# Fitting a minibinder to the sulfur carrier protein ThiS

This site on ThiS, a sulfur carrier protein from Vibrionaceae, mixes nonpolar side chains with polar groups and exposed backbone. A binder has to cover the greasy parts without stripping water from polar atoms that it cannot pair.

Target sequence: MQIWLNDQSYTPVAADNLLALVHELSLPEQSLAMSVAGNIVPRSQWQQTPLTEGIQIALFQAIAGG

Starting binder, 80 residues: SFNYVLVQLAYALKDEFRKRITENFDVNIFSDEDGGYQFYFFEVPARLVDKFLKFAHELADELRRESGGAFVDVSLFRKQ

The two are predicted to dock like this:
């Protein structure tokens, strides 16, 4: 299975959802935002969002906030 | 409704910022299931971050007051 992360192909080793993907990639989940096909997926929905063939994921890192 | 107020705030922030600066950025707003609201602003130019944060926090404080103290989080993101 191949997915797209910021327009680069990636083949998950074991991940089957967005939360598992964050953990597989060792991403800093508390400061990360993700979109699927241009729609932001809230962190509370990551575990319930499955990875599918060719899913378009964008990864964003927080630079400021509060 | 409260969601309507959040959408209007997001548009006001984007519109006010455009009036002051010619560069564009994207705004996404959603409520989380834990009763808070998160305003995600994407690709704010680095040179404008401080000015934008000051402005965005002032409007978020106004929303907190109008909503009776709802949790409101403002976060700026940049694509990795």

Structures and outcomes alike are computed, so a prediction, not an assay, decides each verdict.

At the start, the binder's fourth strand and terminal residue form backbone hydrogen bonds along the target between Leu59 and Gly66. Its second and third strands cover target Ala33, Ile40, Pro42 and Phe60. Each candidate is compared with the parent sequence, meaning the best design so far.

## Aspartate 32 to alanine

Changing aspartate 32 to alanine in the binder's second strand is predicted to be very helpful. The aspartate has no steady partner, whereas alanine rests against target Pro42, and the pose shifts. Binder Tyr4 reaches target Phe60, Asp34 meets target Pro42, and Glu33 makes a backbone hydrogen bond to target Gln45, while binder Phe30 and Phe42 give up some packing. A small, uncharged side chain probably lets the sheet settle against the proline. This candidate becomes the parent sequence.

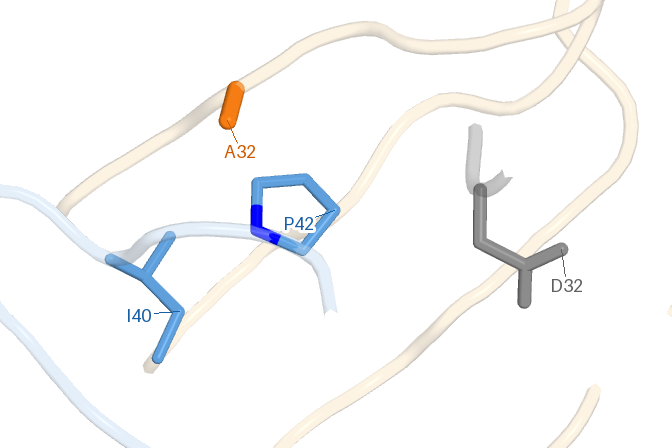
Aspartate 32 (gray) to alanine (orange) beside target Ile40 and Pro42 (blue), with the old binder laid onto the new pose. These views use one predicted model apiece and draw its polar contacts as dashes; the text goes by what most predictions agree on, which may be fewer bonds.

## Phenylalanine 39 to arginine

In the third strand, phenylalanine 39 to arginine is predicted to be very harmful. The parent's ring lies against target Pro42, but with arginine the binder cannot be placed reliably. Aromatic faces stack well on proline, and a flexible, charged chain is probably a poor substitute.

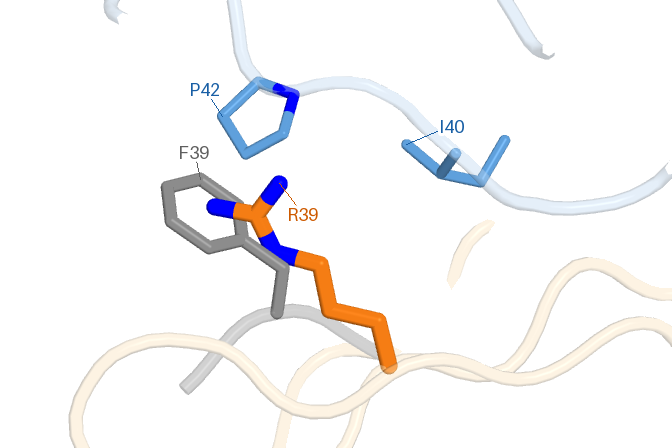
Phenylalanine 39 to arginine, with target Ile40 and Pro42.

## Phenylalanine 41 to leucine

Further along that strand, phenylalanine 41 to leucine is predicted to be harmful. Both side chains touch target Ile40 and Phe60, although the hydrogen bond from binder Glu33 to target Gln45 disappears. Leucine may fill this space less completely than a broad ring does.

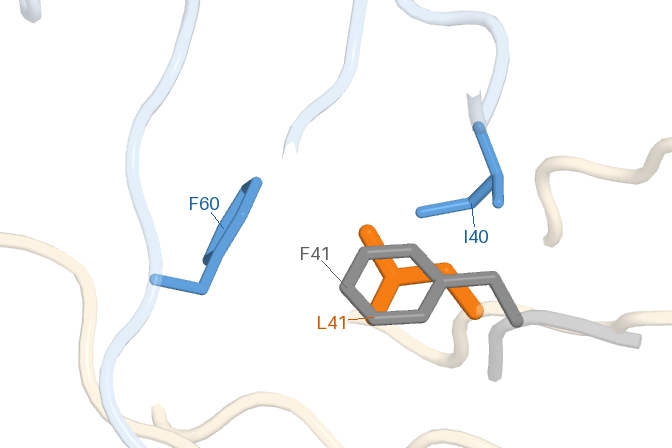
Phenylalanine 41 to leucine, beside target Ile40 and Phe60.

## Alanine 32 to methionine

The mutation of alanine 32 to methionine is predicted to be strongly harmful. Methionine reaches target Ile40 as well as Pro42, and binder His57 and Leu76 gain contacts with target Gly66, but binder Glu33 loses its bond to target Gln45. Added contacts need not mean a better fit. Since both aspartate and methionine fare much worse than alanine, small size seems to matter here.

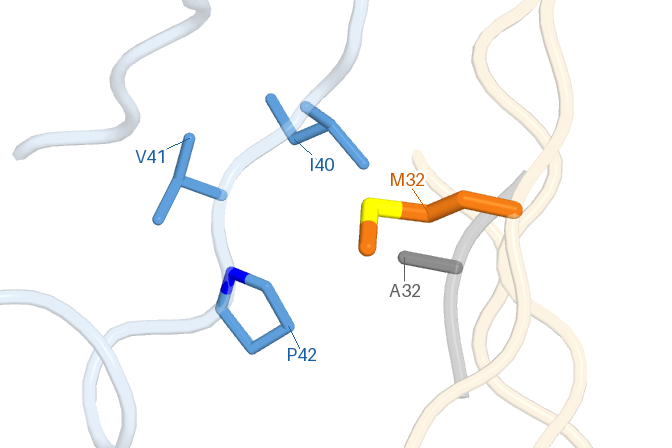
Alanine 32 to methionine, with target Ile40, Val41 and Pro42.

## Phenylalanine 77 to serine

A candidate with phenylalanine 77 changed to serine, in the fourth strand, shows a very harmful predicted effect. The ring normally sits among target Leu32, Ala33, Phe60, Gln61 and Ala62, and without it no dependable pose emerges. Serine is presumably too small and polar to cover this largely nonpolar patch.

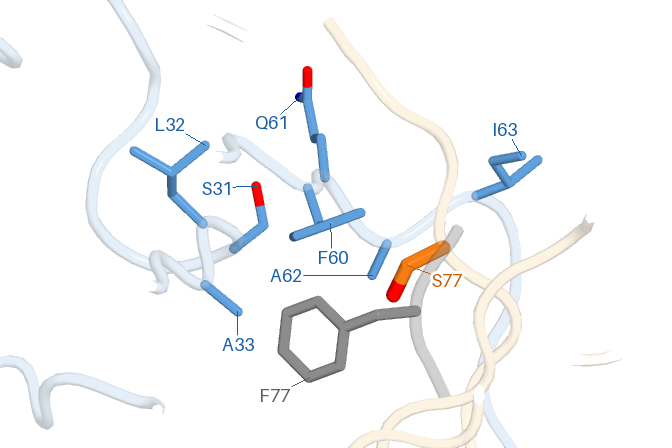
Phenylalanine 77 to serine, among target residues including Leu32, Ala33 and Phe60.

## Glutamine 80 to leucine

At the binder's C terminus, glutamine 80 to leucine is predicted to be helpful. The backbone hydrogen bonds to target Asn6 and Leu59 survive, as does packing against Leu59 and Gln61, while the hydrogen bond to Gln61 and the contact with Phe60 drop away. Those losses do not explain the gain, though a nonpolar side chain may be cheaper to bury here. Leu80 joins Ala32 in the parent sequence.

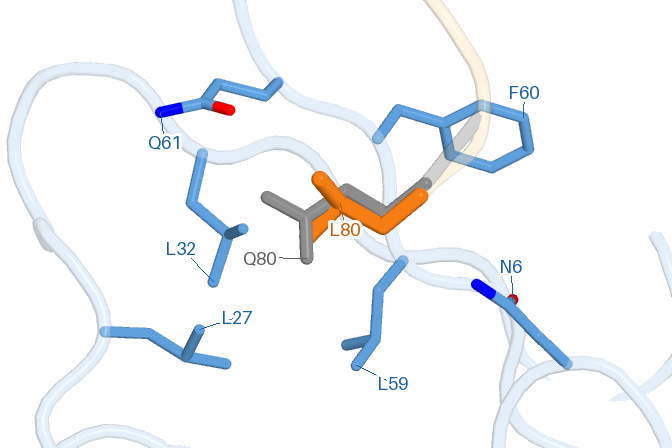
Glutamine 80 to leucine, near target Asn6, Leu59, Phe60 and Gln61.

## Histidine 57 to tyrosine

Histidine 57 to tyrosine, in the second helix, is predicted to be harmless, with no real gain. Histidine only grazes target Gly66, and tyrosine finds no lasting partner, which suggests a peripheral position. The parent keeps histidine.

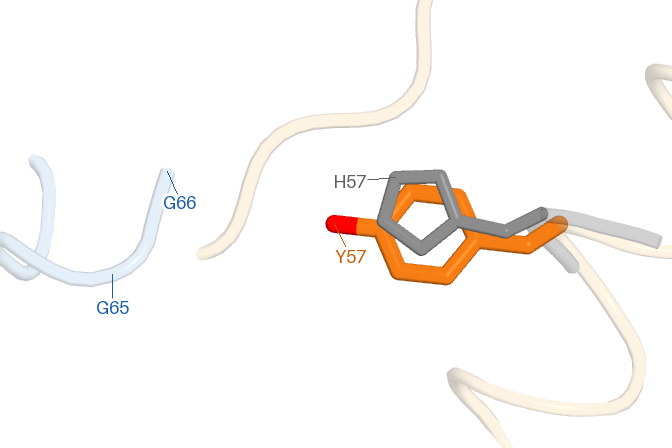
Histidine 57 to tyrosine, with target Gly65 and Gly66.

## Aspartate 34 to threonine

Back in the second strand, aspartate 34 to threonine is predicted to be harmful. Aspartate lies against target Pro42 and Gln45 and hydrogen-bonds to Ser44 and Gln45, both in a target helix. Threonine retains only the proline contact. The likely cost is the lost polar pairing, for which a carboxylate's reach and two oxygens are better suited.

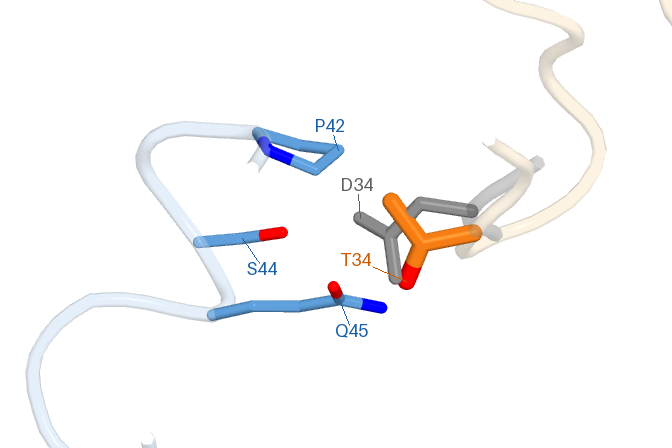
Aspartate 34 to threonine, beside target Pro42, Ser44 and Gln45.

## Leucine 53 to lysine

The prediction for leucine 53 to lysine, in the second helix, is essentially neutral. Packing against target Gly66 gives way to a hydrogen bond with the backbone of Gly65. The target's tail appears to accept either chemistry, and the mutation is not carried forward.

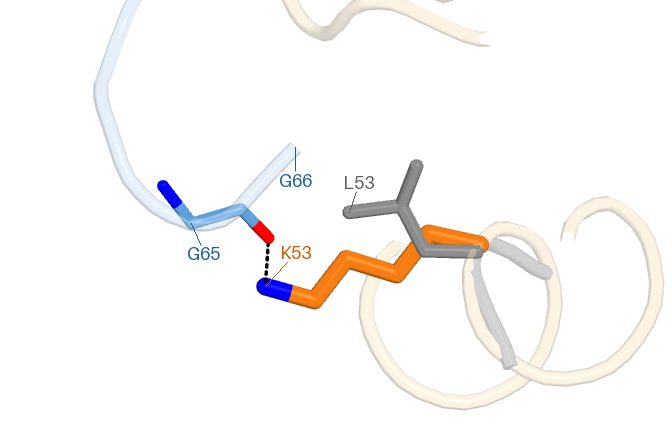
Leucine 53 to lysine, near target Gly65 and Gly66.

## Phenylalanine 39 to tryptophan

Enlarging phenylalanine 39 to tryptophan is predicted to be harmless but no improvement. The indole keeps target Pro42 and adds Ile40, while binder Asp34 loses its packing against target Gln45. Another aromatic face evidently serves about as well, and phenylalanine stays.

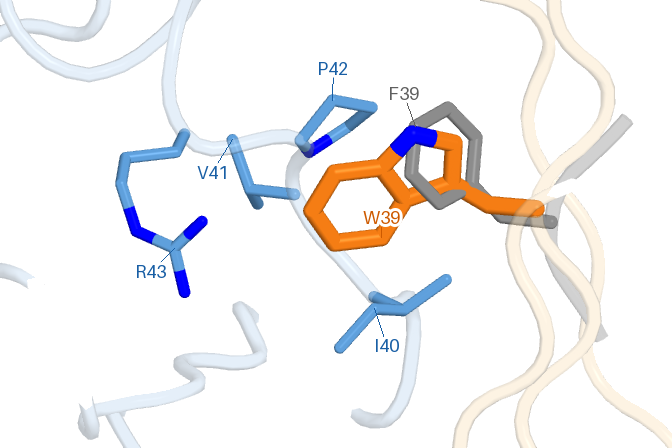
Phenylalanine 39 to tryptophan, with target Ile40 through Arg43.

## Leucine 80 to isoleucine

Switching the terminal leucine 80 to isoleucine is predicted to make little difference. Both isomers touch target Leu59 and Gln61 and make the same backbone bonds to Asn6 and Leu59. The position of the branch seems unimportant, and the parent retains leucine.

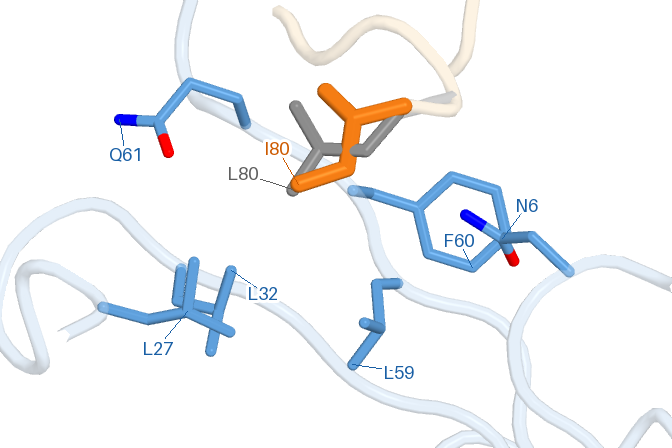
Leucine 80 to isoleucine, near target Asn6, Leu59 and Gln61.

## Phenylalanine 41 to lysine

Mutating phenylalanine 41 to lysine is predicted to be harmful. Lysine still touches target Ile40 and hydrogen-bonds to the backbone of Gly38, but it leaves Phe60. Elsewhere, binder Phe30 gains target Gly38, and binder Phe77 loses target Leu32. The new polar bond apparently cannot repay the loss of the ring's packing.

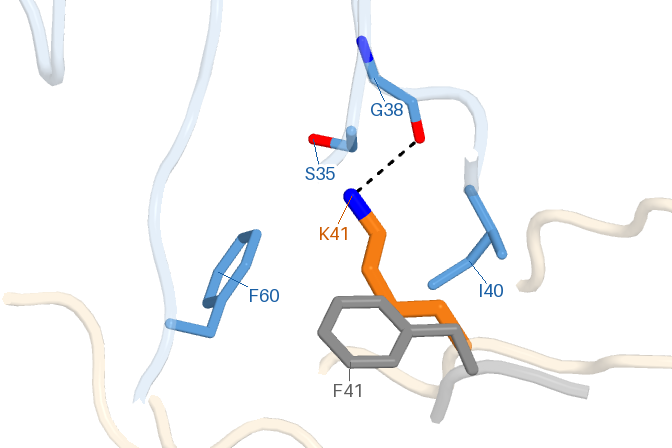
Phenylalanine 41 to lysine, with target Ser35, Gly38, Ile40 and Phe60.

## Phenylalanine 41 to leucine, alongside Leu80

On the parent that now carries Leu80, phenylalanine 41 to leucine is again predicted to be harmful. Target Ile40 and Phe60 remain in contact, and this time nothing is lost elsewhere, so the contacts alone give no explanation. The repeat points toward the ring's size or shape, rather than the hydrogen bond that binder Glu33 lost earlier.

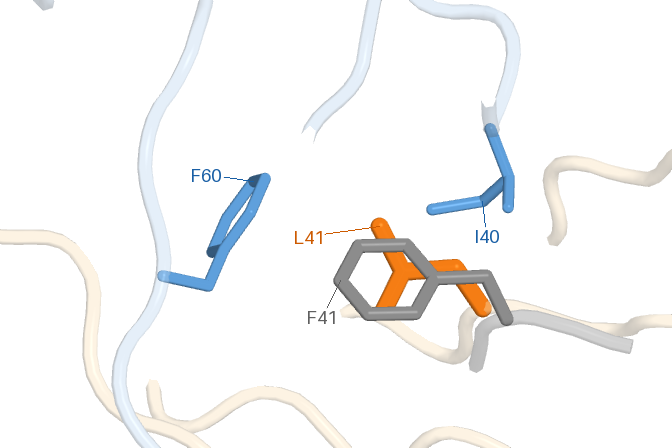
Phenylalanine 41 to leucine, shown with target Ile40 and Phe60.

## Phenylalanine 77 to tyrosine

Changing phenylalanine 77 to tyrosine is predicted to be harmless, without any advantage. The ring keeps its place among target Leu32, Ala33, Phe60, Gln61 and Ala62. Set beside the serine candidate, this suggests that the patch tolerates a hydroxyl provided the aromatic bulk remains. The parent keeps phenylalanine.

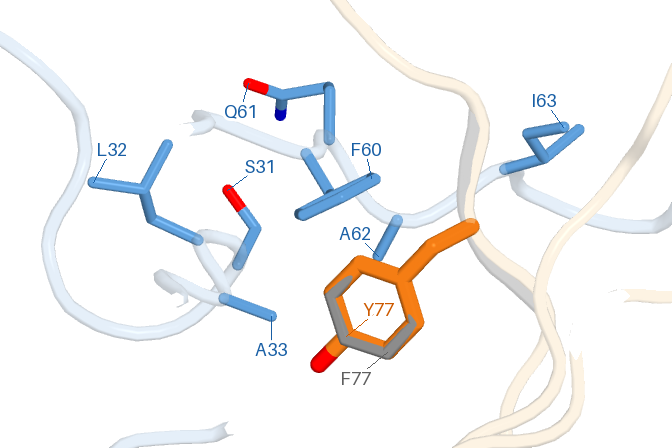
Phenylalanine 77 to tyrosine, among target residues including Leu32, Ala33 and Phe60.

## Phenylalanine 30 to glutamate

In the second strand, phenylalanine 30 to glutamate is predicted to be helpful. The ring, which covers target Ile40 and Pro42 in the starting pose, only brushes Gly38 in the parent. Glutamate lies along target Gly38, Asn39 and Ile40 and hydrogen-bonds to the Ile40 backbone. The gain plausibly comes from trading an underused ring for an acceptor that pairs with exposed main chain. Glu30 enters the parent sequence.

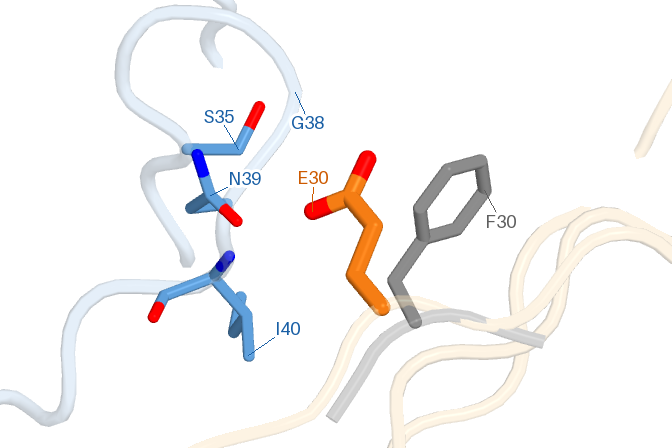
Phenylalanine 30 to glutamate, with target Ser35, Gly38, Asn39 and Ile40.

## Phenylalanine 39 to leucine

The mutation of phenylalanine 39 to leucine is predicted to be very harmful. Leucine loses target Pro42 and finds no stable replacement, and the pose shifts. Binder Phe42 picks up target Ile40 and Phe60, and binder Leu53 reaches target Ala64, but binder Tyr4, Leu6 and Glu30 all give up packing. With tryptophan tolerated and arginine disfavored, this position seems to need an aromatic face, beyond mere hydrophobicity. The parent is unchanged.

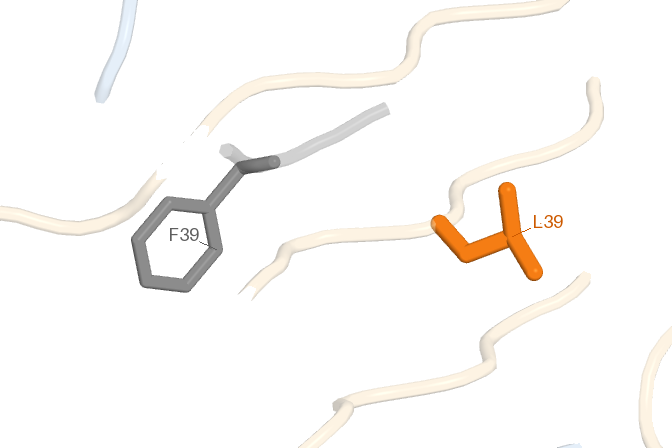
Phenylalanine 39 to leucine, with the old binder laid onto the new pose and no target residue near enough to draw.

## What ThiS wants from a binder

The best design combines phenylalanine 30 to glutamate, aspartate 32 to alanine and glutamine 80 to leucine. It is predicted to be far better than the start, with a confidently modelled interface.

Final binder: SFNYVLVQLAYALKDEFRKRITENFDVNIESAEDGGYQFYFFEVPARLVDKFLKFAHELADELRRESGGAFVDVSLFRKL

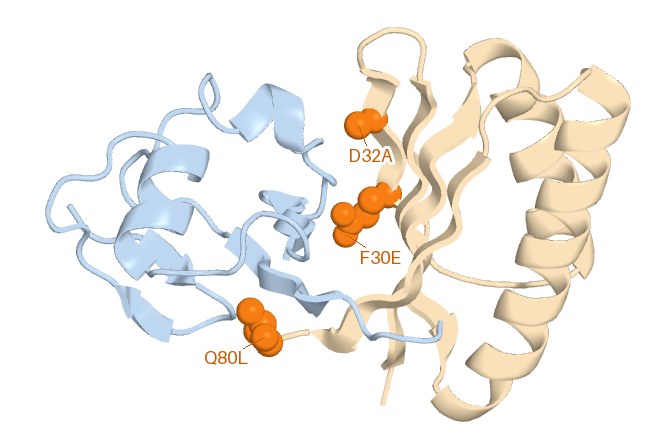
The final complex, with the target pale blue, the binder pale orange and the mutated Glu30, Ala32 and Leu80 side chains as orange spheres.

The predictions favor a binder whose residues 76, 78 and 80 pair backbone to backbone with target Ile63, Gln61 and Leu59, while aromatic rings cover the nonpolar surface. Phenylalanine or tryptophan suits binder position 39 over target Pro42, phenylalanine suits 41 against target Ile40 and Phe60, and phenylalanine or tyrosine suits 77 beside target Leu32, Ala33 and Phe60.

Around these rings, they favor a small alanine at binder position 32, leucine or isoleucine at 80, and carboxylates with polar partners: Glu30 for the target Ile40 backbone, and Asp34 for target Ser44 and Gln45. Binder positions 53 and 57 tolerate the mutations tried. The predicted pitfalls are removing the ring at 39, 41 or 77, putting bulk or an acid at 32, and giving up the hydrogen bonds at 34.